# Design review: a minibinder against a DUF7693 domain-containing protein

Target, a DUF7693 domain-containing protein: MPCLNARDVCQRLRDAALGVYPLRPGASHSGAGQVQVDIEGWQLLLDFDGRHLHHCQSCRSAEGDVWQLDTRQRFGTDPVSLLSTWELAQIEKLLKEAV

Starting binder: GSKKLTMEEMIERFKKRGLSGEKLRKFYDNMKEHEEEAKERLAQYSEELAEKIVKALREGNMELWAEAFEELIELRKKEAS

Co-folded model of the target and the binder:
């Protein structure tokens, strides 16, 4: 069973923050407070309110592997929590431009 | 050896990554604003390039910064492939 883990998703976000891959609008839109983005074929659903990035809810890699934030666990690892303040600020700026 | 790229050539190279000149300026400004954390995180990829980047930020030398930053991006991209 192919699985992504939170560190894989975090590294994809870090690649976008570093400019290795562009961060683009995703294929579909979600409800209020959420945006879907594409990072070199990976689709991420992000809890972004227009100013701050709070969580990554799910991710599908270009090869079809999936990861989802497990809300049943009190301490499930959120890829966004693994970003430095510098990386988070950069992604938030990229998201503001993509919206 | 030294490799001479004009700022225009550097901007064009970054545009292929989706980073227009305006976006490249924003990357520079954000990195300068968060210099300490950027240094720590970038050093995980290359301590030498992280030091060159921070030196360029402190000197306000965006051309030197862009050159070192591109080298770091290529290093990461090579490791990711």

All structures and binding effects described here came from computed models of the complex, and none was measured.

## Contacts around target W86 and L18

With N30I+A38I applied, predicted binding fell sharply. Binder N30, on helix 2, had hydrogen-bonded to target Q90 and the W86 backbone, while binder A38, on helix 3, had rested against W86. The mutant could not be placed reliably on the target. Lost hydrogen bonds or crowding could be responsible, but the two mutations could not be judged separately.

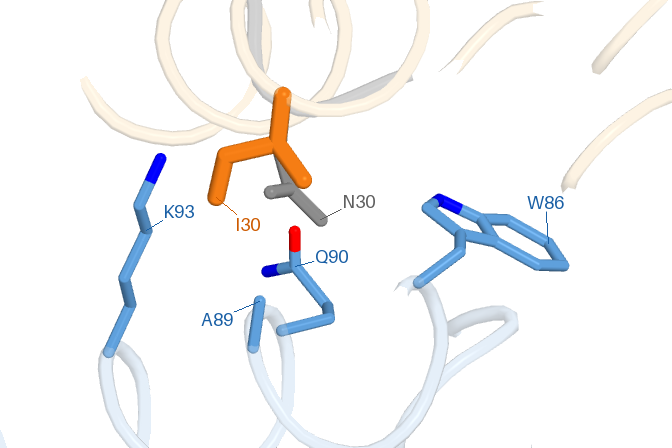
N30I overlaid on the earlier pose near target W86, A89, Q90 and K93, with the old side chain gray, the new one orange and target residues blue. The close-ups each come from a single predicted structure, whose polar contacts are dashed; a bond that most other predictions lack is treated as absent in the text.

L72F, applied to the starting design, yielded a much looser binder in the model. Binder L72, on helix 5, had packed against target L18, and the mutant had no dependable binding mode. A rigid ring may have fitted this hydrophobic contact less well than leucine.

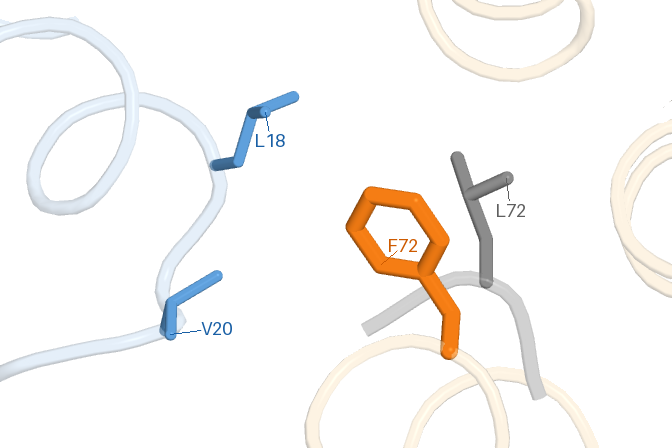
L72F beside target L18 and V20.

Modeling suggested that, upon N30W, the binder lost much of its affinity. No trustworthy complex emerged. Tryptophan probably could not reproduce asparagine's hydrogen bonds to target W86 and Q90 in the space available.

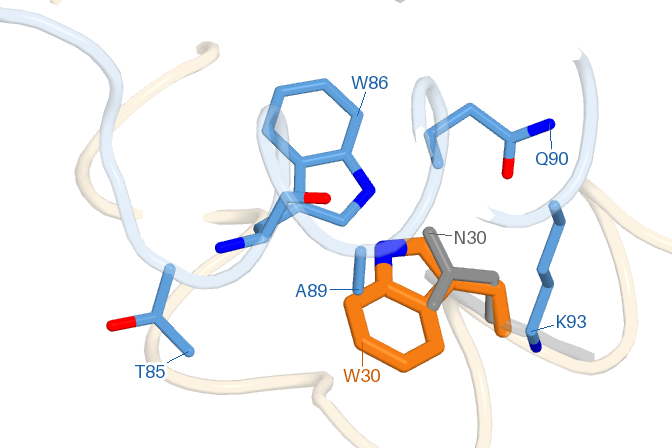
N30W overlaid on the earlier pose near target T85, W86, A89, Q90 and K93.

## The helix 3 and helix 5 face

The sequence containing R76H was predicted to bind far more loosely. Binder R76, on helix 5, had formed a salt bridge with target D15 and lain against Q11, L18 and V20. The mutant's placement was uncertain. Histidine, shorter and mostly neutral, likely lacked both the reach and the charge for that role.

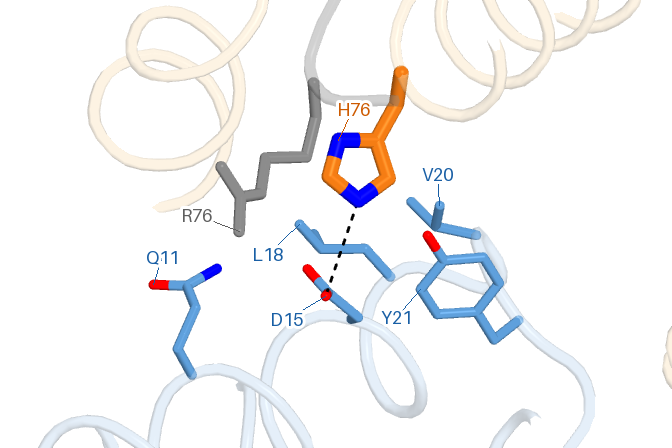
R76H beside target Q11, D15, L18, V20 and Y21.

By the model's reckoning, the E37K mutant was a much weaker binder than the running best. Binder E37, on helix 3, had packed against target T85 and hydrogen-bonded to it and to the W86 backbone. Lysine cannot accept hydrogen bonds as glutamate does, which may explain why no convincing complex formed.

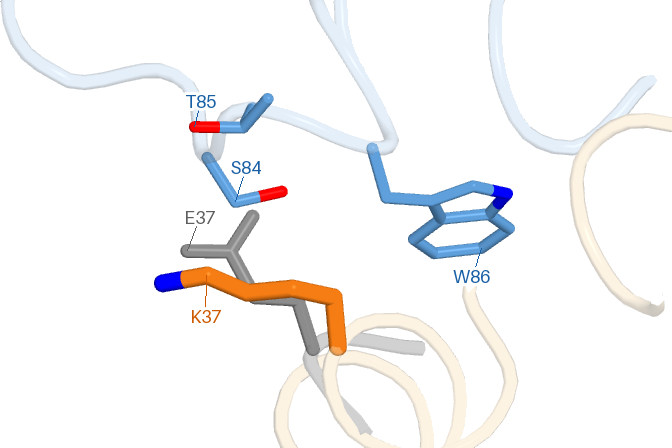
E37K overlaid on the earlier pose near target S84, T85 and W86.

R76Y came next, and it lowered the computed affinity relative to the running best. Tyrosine kept the packing against target Q11, L18 and V20 and hydrogen-bonded to Q11 and D15. However, the salt bridge was gone, as was binder Y45's hydrogen bond to target Q11. A neutral donor apparently replaced arginine only in part.

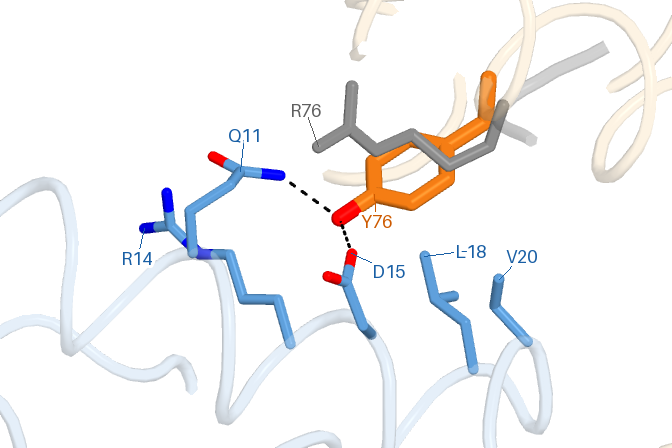
R76Y beside target Q11, R14, D15, L18 and V20.

With G18A+R76I applied, predicted binding was greatly reduced. Binder G18 sat in a loop without lasting target contact, and isoleucine at 76 could not pair with target D15. The model found no reliable arrangement. This agreed with the earlier losses at 76, although restricting the glycine's backbone may also have mattered.

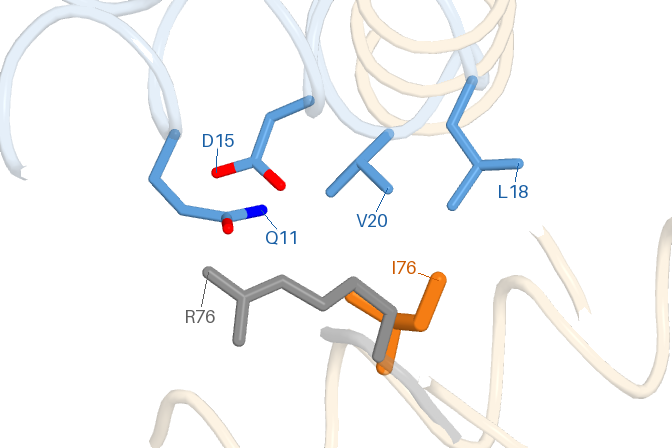
R76I overlaid on the earlier pose near target Q11, D15, L18 and V20.

L19N+R41S yielded a tighter binder in the model and became the running best. Binder R41, on helix 3, had formed a salt bridge with target E87 but also sat near the positively charged R14. Serine hydrogen-bonded to E87 and packed against L18, W86 and E87, while binder Y45 gained contact with target R14. In the binder's loop, L19 had only grazed target G19, whereas N19 lay against P22.

Relief of charge repulsion and a closer fit of helix 3 were plausible causes, but neither mutation was tested alone. Both were carried forward.

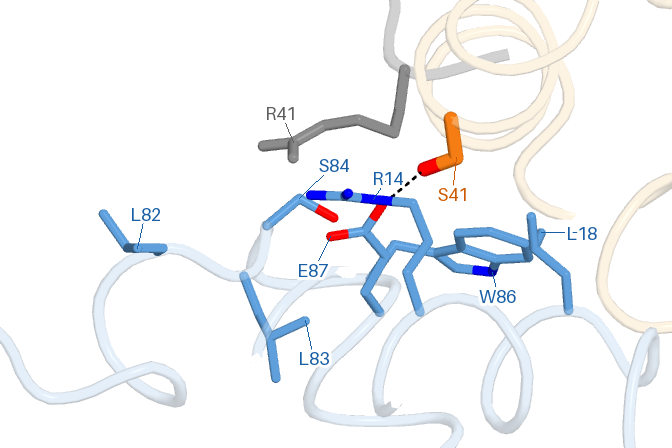
R41S beside target R14, L18, L82, L83, S84, W86 and E87.

Modeling suggested that Y45T cost the binder much of its affinity. In the running best, Y45 on helix 3 packed against target R14, L18 and V20 and hydrogen-bonded to Q11 and to the side chain and backbone of D15. The mutant lacked a credible binding mode. Threonine kept a hydroxyl but was presumably too short to span this mixed polar and hydrophobic patch.

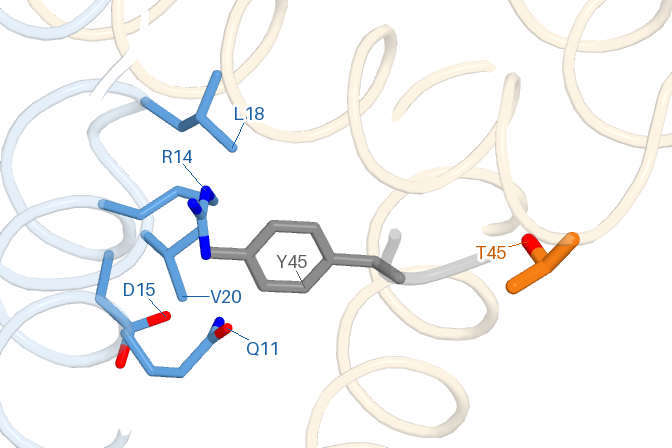
Y45T overlaid on the earlier pose near target Q11, R14, D15, L18 and V20.

The sequence containing L72F, now on the L19N+R41S background, was predicted to bind more loosely. Leucine had only brushed target V20, and phenylalanine reached L18. Meanwhile, binder S41 lost target L18, and binder Y45 lost its hydrogen bonds to target D15. The added bulk seemed to disturb more useful contacts than it made.

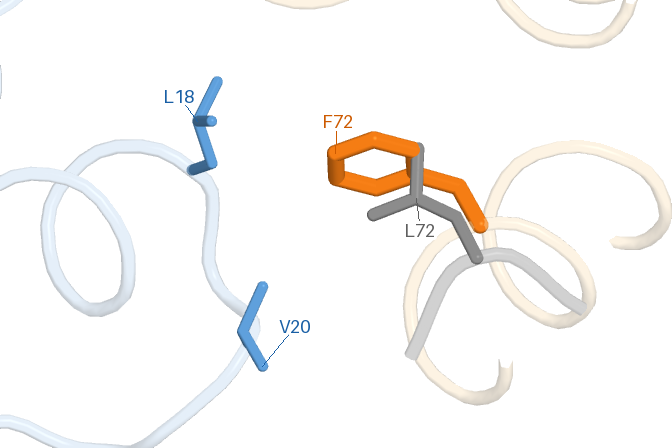
L72F on the L19N+R41S background, beside target L18 and V20.

## Contacts near target Q90, E97 and Y21

By the model's reckoning, the K26L+N30S mutant was about as good a binder as the running best, and it was not carried forward. On helix 2, leucine gave up K26's salt bridge with target E97 and made only glancing contact. Serine lost N30's packing but still hydrogen-bonded to target W86 and Q90. This suggested that a small polar residue could serve at 30 and that the K26 salt bridge was dispensable.

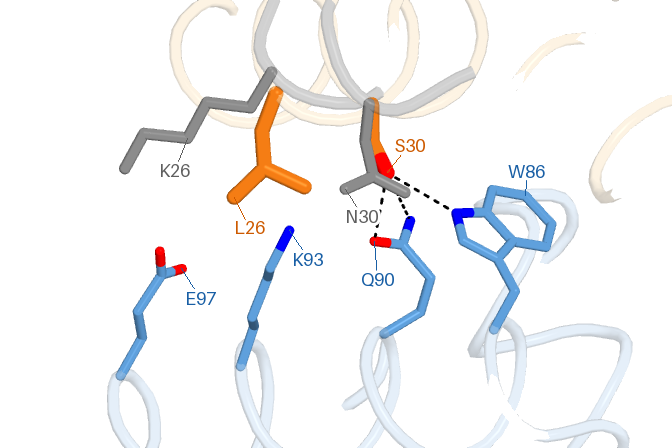
K26L+N30S beside target W86, Q90, K93 and E97.

R76Q+K77I lowered the computed affinity steeply. Binder R76 had kept its salt bridge with target D15 despite lying near R12, and its helix 5 neighbor K77 had packed against target Y21. The mutant could not be positioned with confidence. Losing the D15 pairing again offered an explanation, though the role of K77I was unresolved.

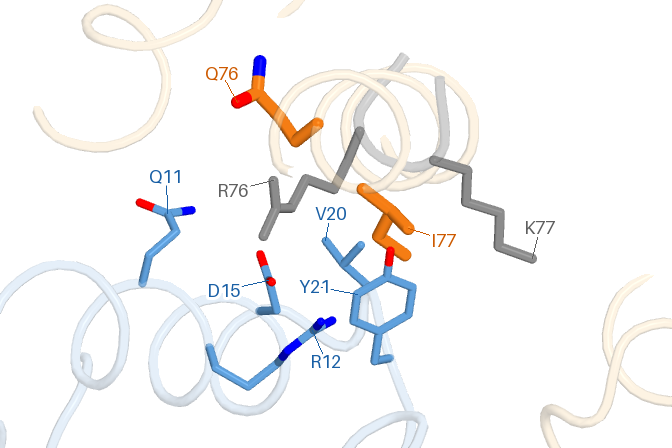
R76Q+K77I overlaid on the earlier pose near target Q11, R12, D15, V20 and Y21.

With N19S+K77L applied, predicted binding dropped substantially. Serine lost the loop's contact with target P22, while leucine packed against target V20 as well as Y21. Elsewhere, binder E37 lost its packing on target W86, and binder S41 its packing on L18 and E87. A shift of helix 3 may have outweighed the added hydrophobic contact, but neither mutation could be singled out.

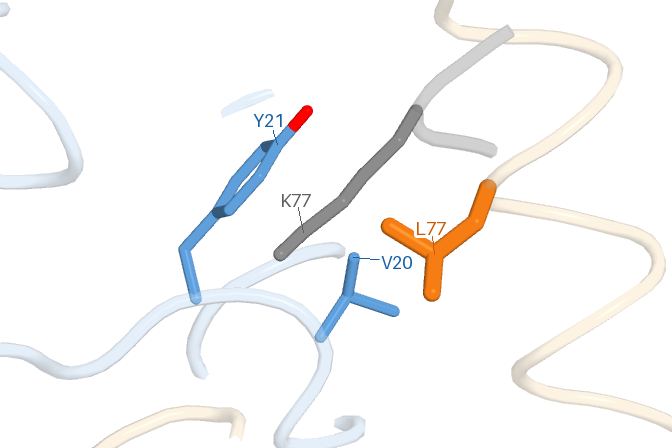
K77L beside target V20 and Y21.

## Packing at target W86, L18 and G19

A38V yielded a looser binder in the model. Valine still met target W86, as alanine had, but binder S41 lost target L18, binder N19 lost P22, and binder K26 lost its salt bridge with E97. The branched side chain may have nudged the binder out of position, consistent with the earlier mutant containing A38I.

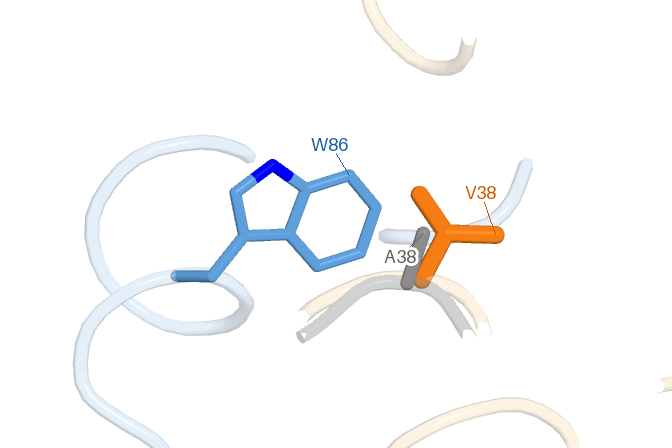
A38V beside target W86.

Modeling suggested that, upon F69M, the binder gained affinity, and this mutant became the running best. Binder F69, on helix 5, had packed against target L18 and G19, whereas methionine scarcely reached L18. Near the binder's N-terminus, T6 now met target P22 and M7 met G19. Binder N19, K26 and F27 lost their contacts with target P22, E97 and G19, respectively. The flexible methionine perhaps let the binder settle differently, since its own contacts did not explain the gain.

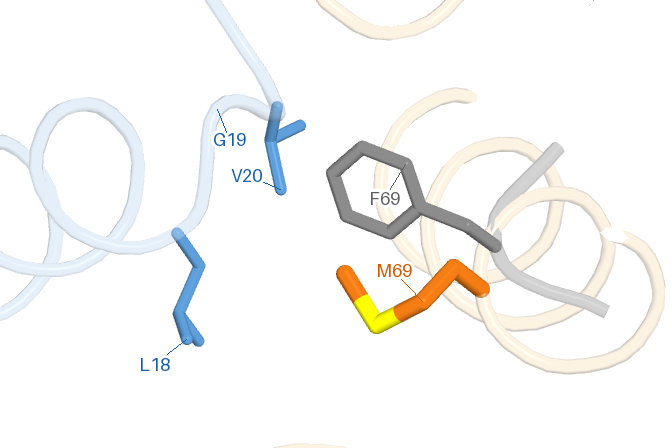
F69M beside target L18, G19 and V20.

## The edges near target R14 and E97

The sequence containing Q44E was predicted to bind more loosely. Glutamate on helix 3 packed against target R14, as glutamine had, but formed no salt bridge despite the opposite charges. Binder T6 and M7 lost their contacts, while those of N19, K26 and F27 returned. The local contact alone did not account for the decline.

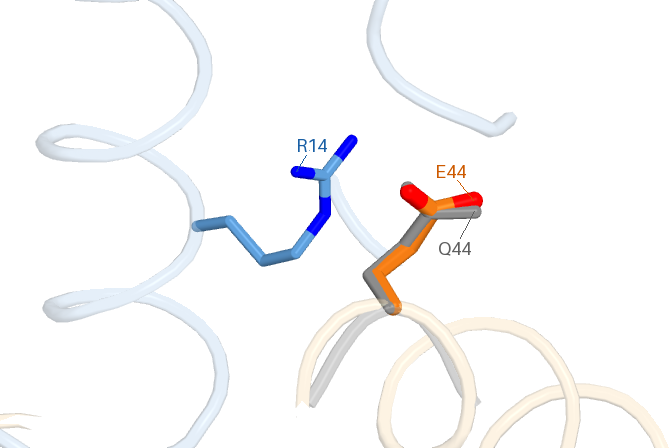
Q44E beside target R14.

By the model's reckoning, the K26L+D29E mutant was a weaker binder than the running best. Neither helix 2 position held a steady target contact before or after. Binder N30 lost its hydrogen bond to target W86, and binder T6 and M7 again disengaged. The effect appeared indirect and could not be assigned to either mutation.

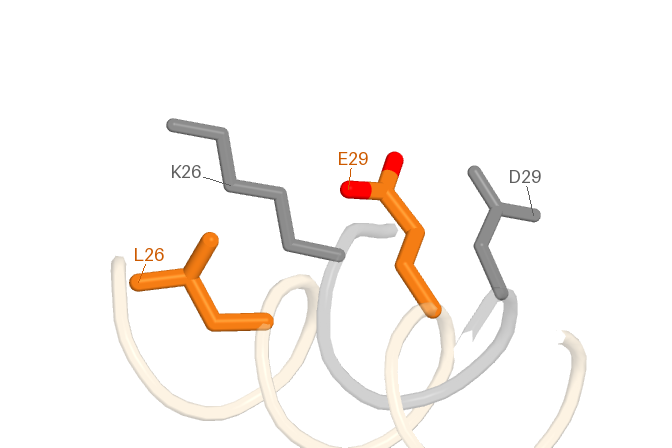
K26L+D29E, with no target residue close enough to be drawn.

K23S lowered the computed affinity relative to the running best. Binder K23, on helix 2, had formed a salt bridge with target E97, while serine made no lasting contact, and binder T6 and M7 also lost theirs. With K26 no longer paired to E97, the long, charged K23 had probably been anchoring this edge.

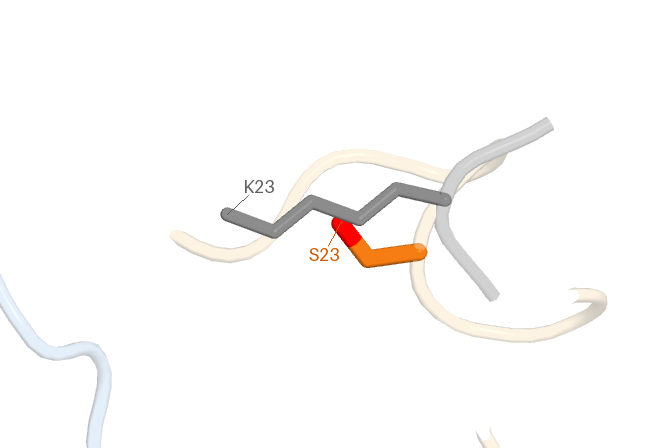
K23S, with the old binder overlaid on the new pose and no target residue close enough to be drawn.

## What the target wants from a binder

The best design overall carried L19N+R41S+F69M. It had a confidently modeled interface and was predicted to bind far better than the starting design.

Final binder: GSKKLTMEEMIERFKKRGNSGEKLRKFYDNMKEHEEEAKESLAQYSEELAEKIVKALREGNMELWAEAMEELIELRKKEAS

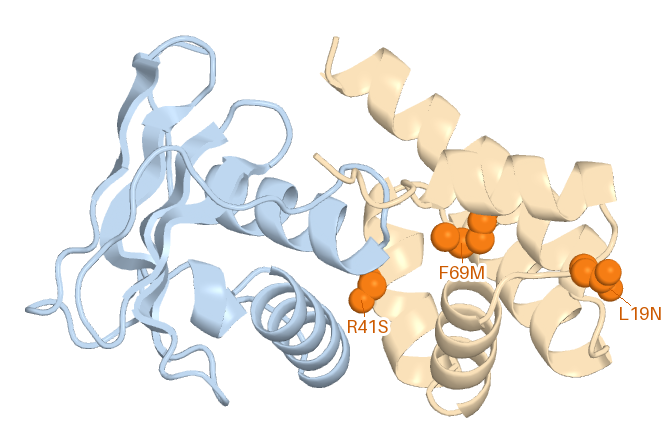
The final complex, with the target pale blue, the binder pale orange and side chains that differ from the start as orange spheres.

Around target D15, L18 and V20, the predictions favored binder Y45, whose ring and hydroxyl served both kinds of surface, and R76, which supplied reach and positive charge. They also preferred leucine at 72 and methionine at 69 to phenylalanine.

Around target W86, they favored a small polar residue at binder position 30, glutamate at 37 and alanine at 38. Serine at 41 suited the space between target R14 and E87, although it was only tested together with N19. At the edges, they favored binder K23 opposite target E97 and neutral Q44 against target R14.

The predictions argued against adding bulk at binder positions 30, 38 and 72, shortening Y45, reversing the charge of E37, or removing that of R76 or K23. They also cautioned against judging a mutation by its own contacts, since added local packing sometimes came with losses elsewhere in the interface.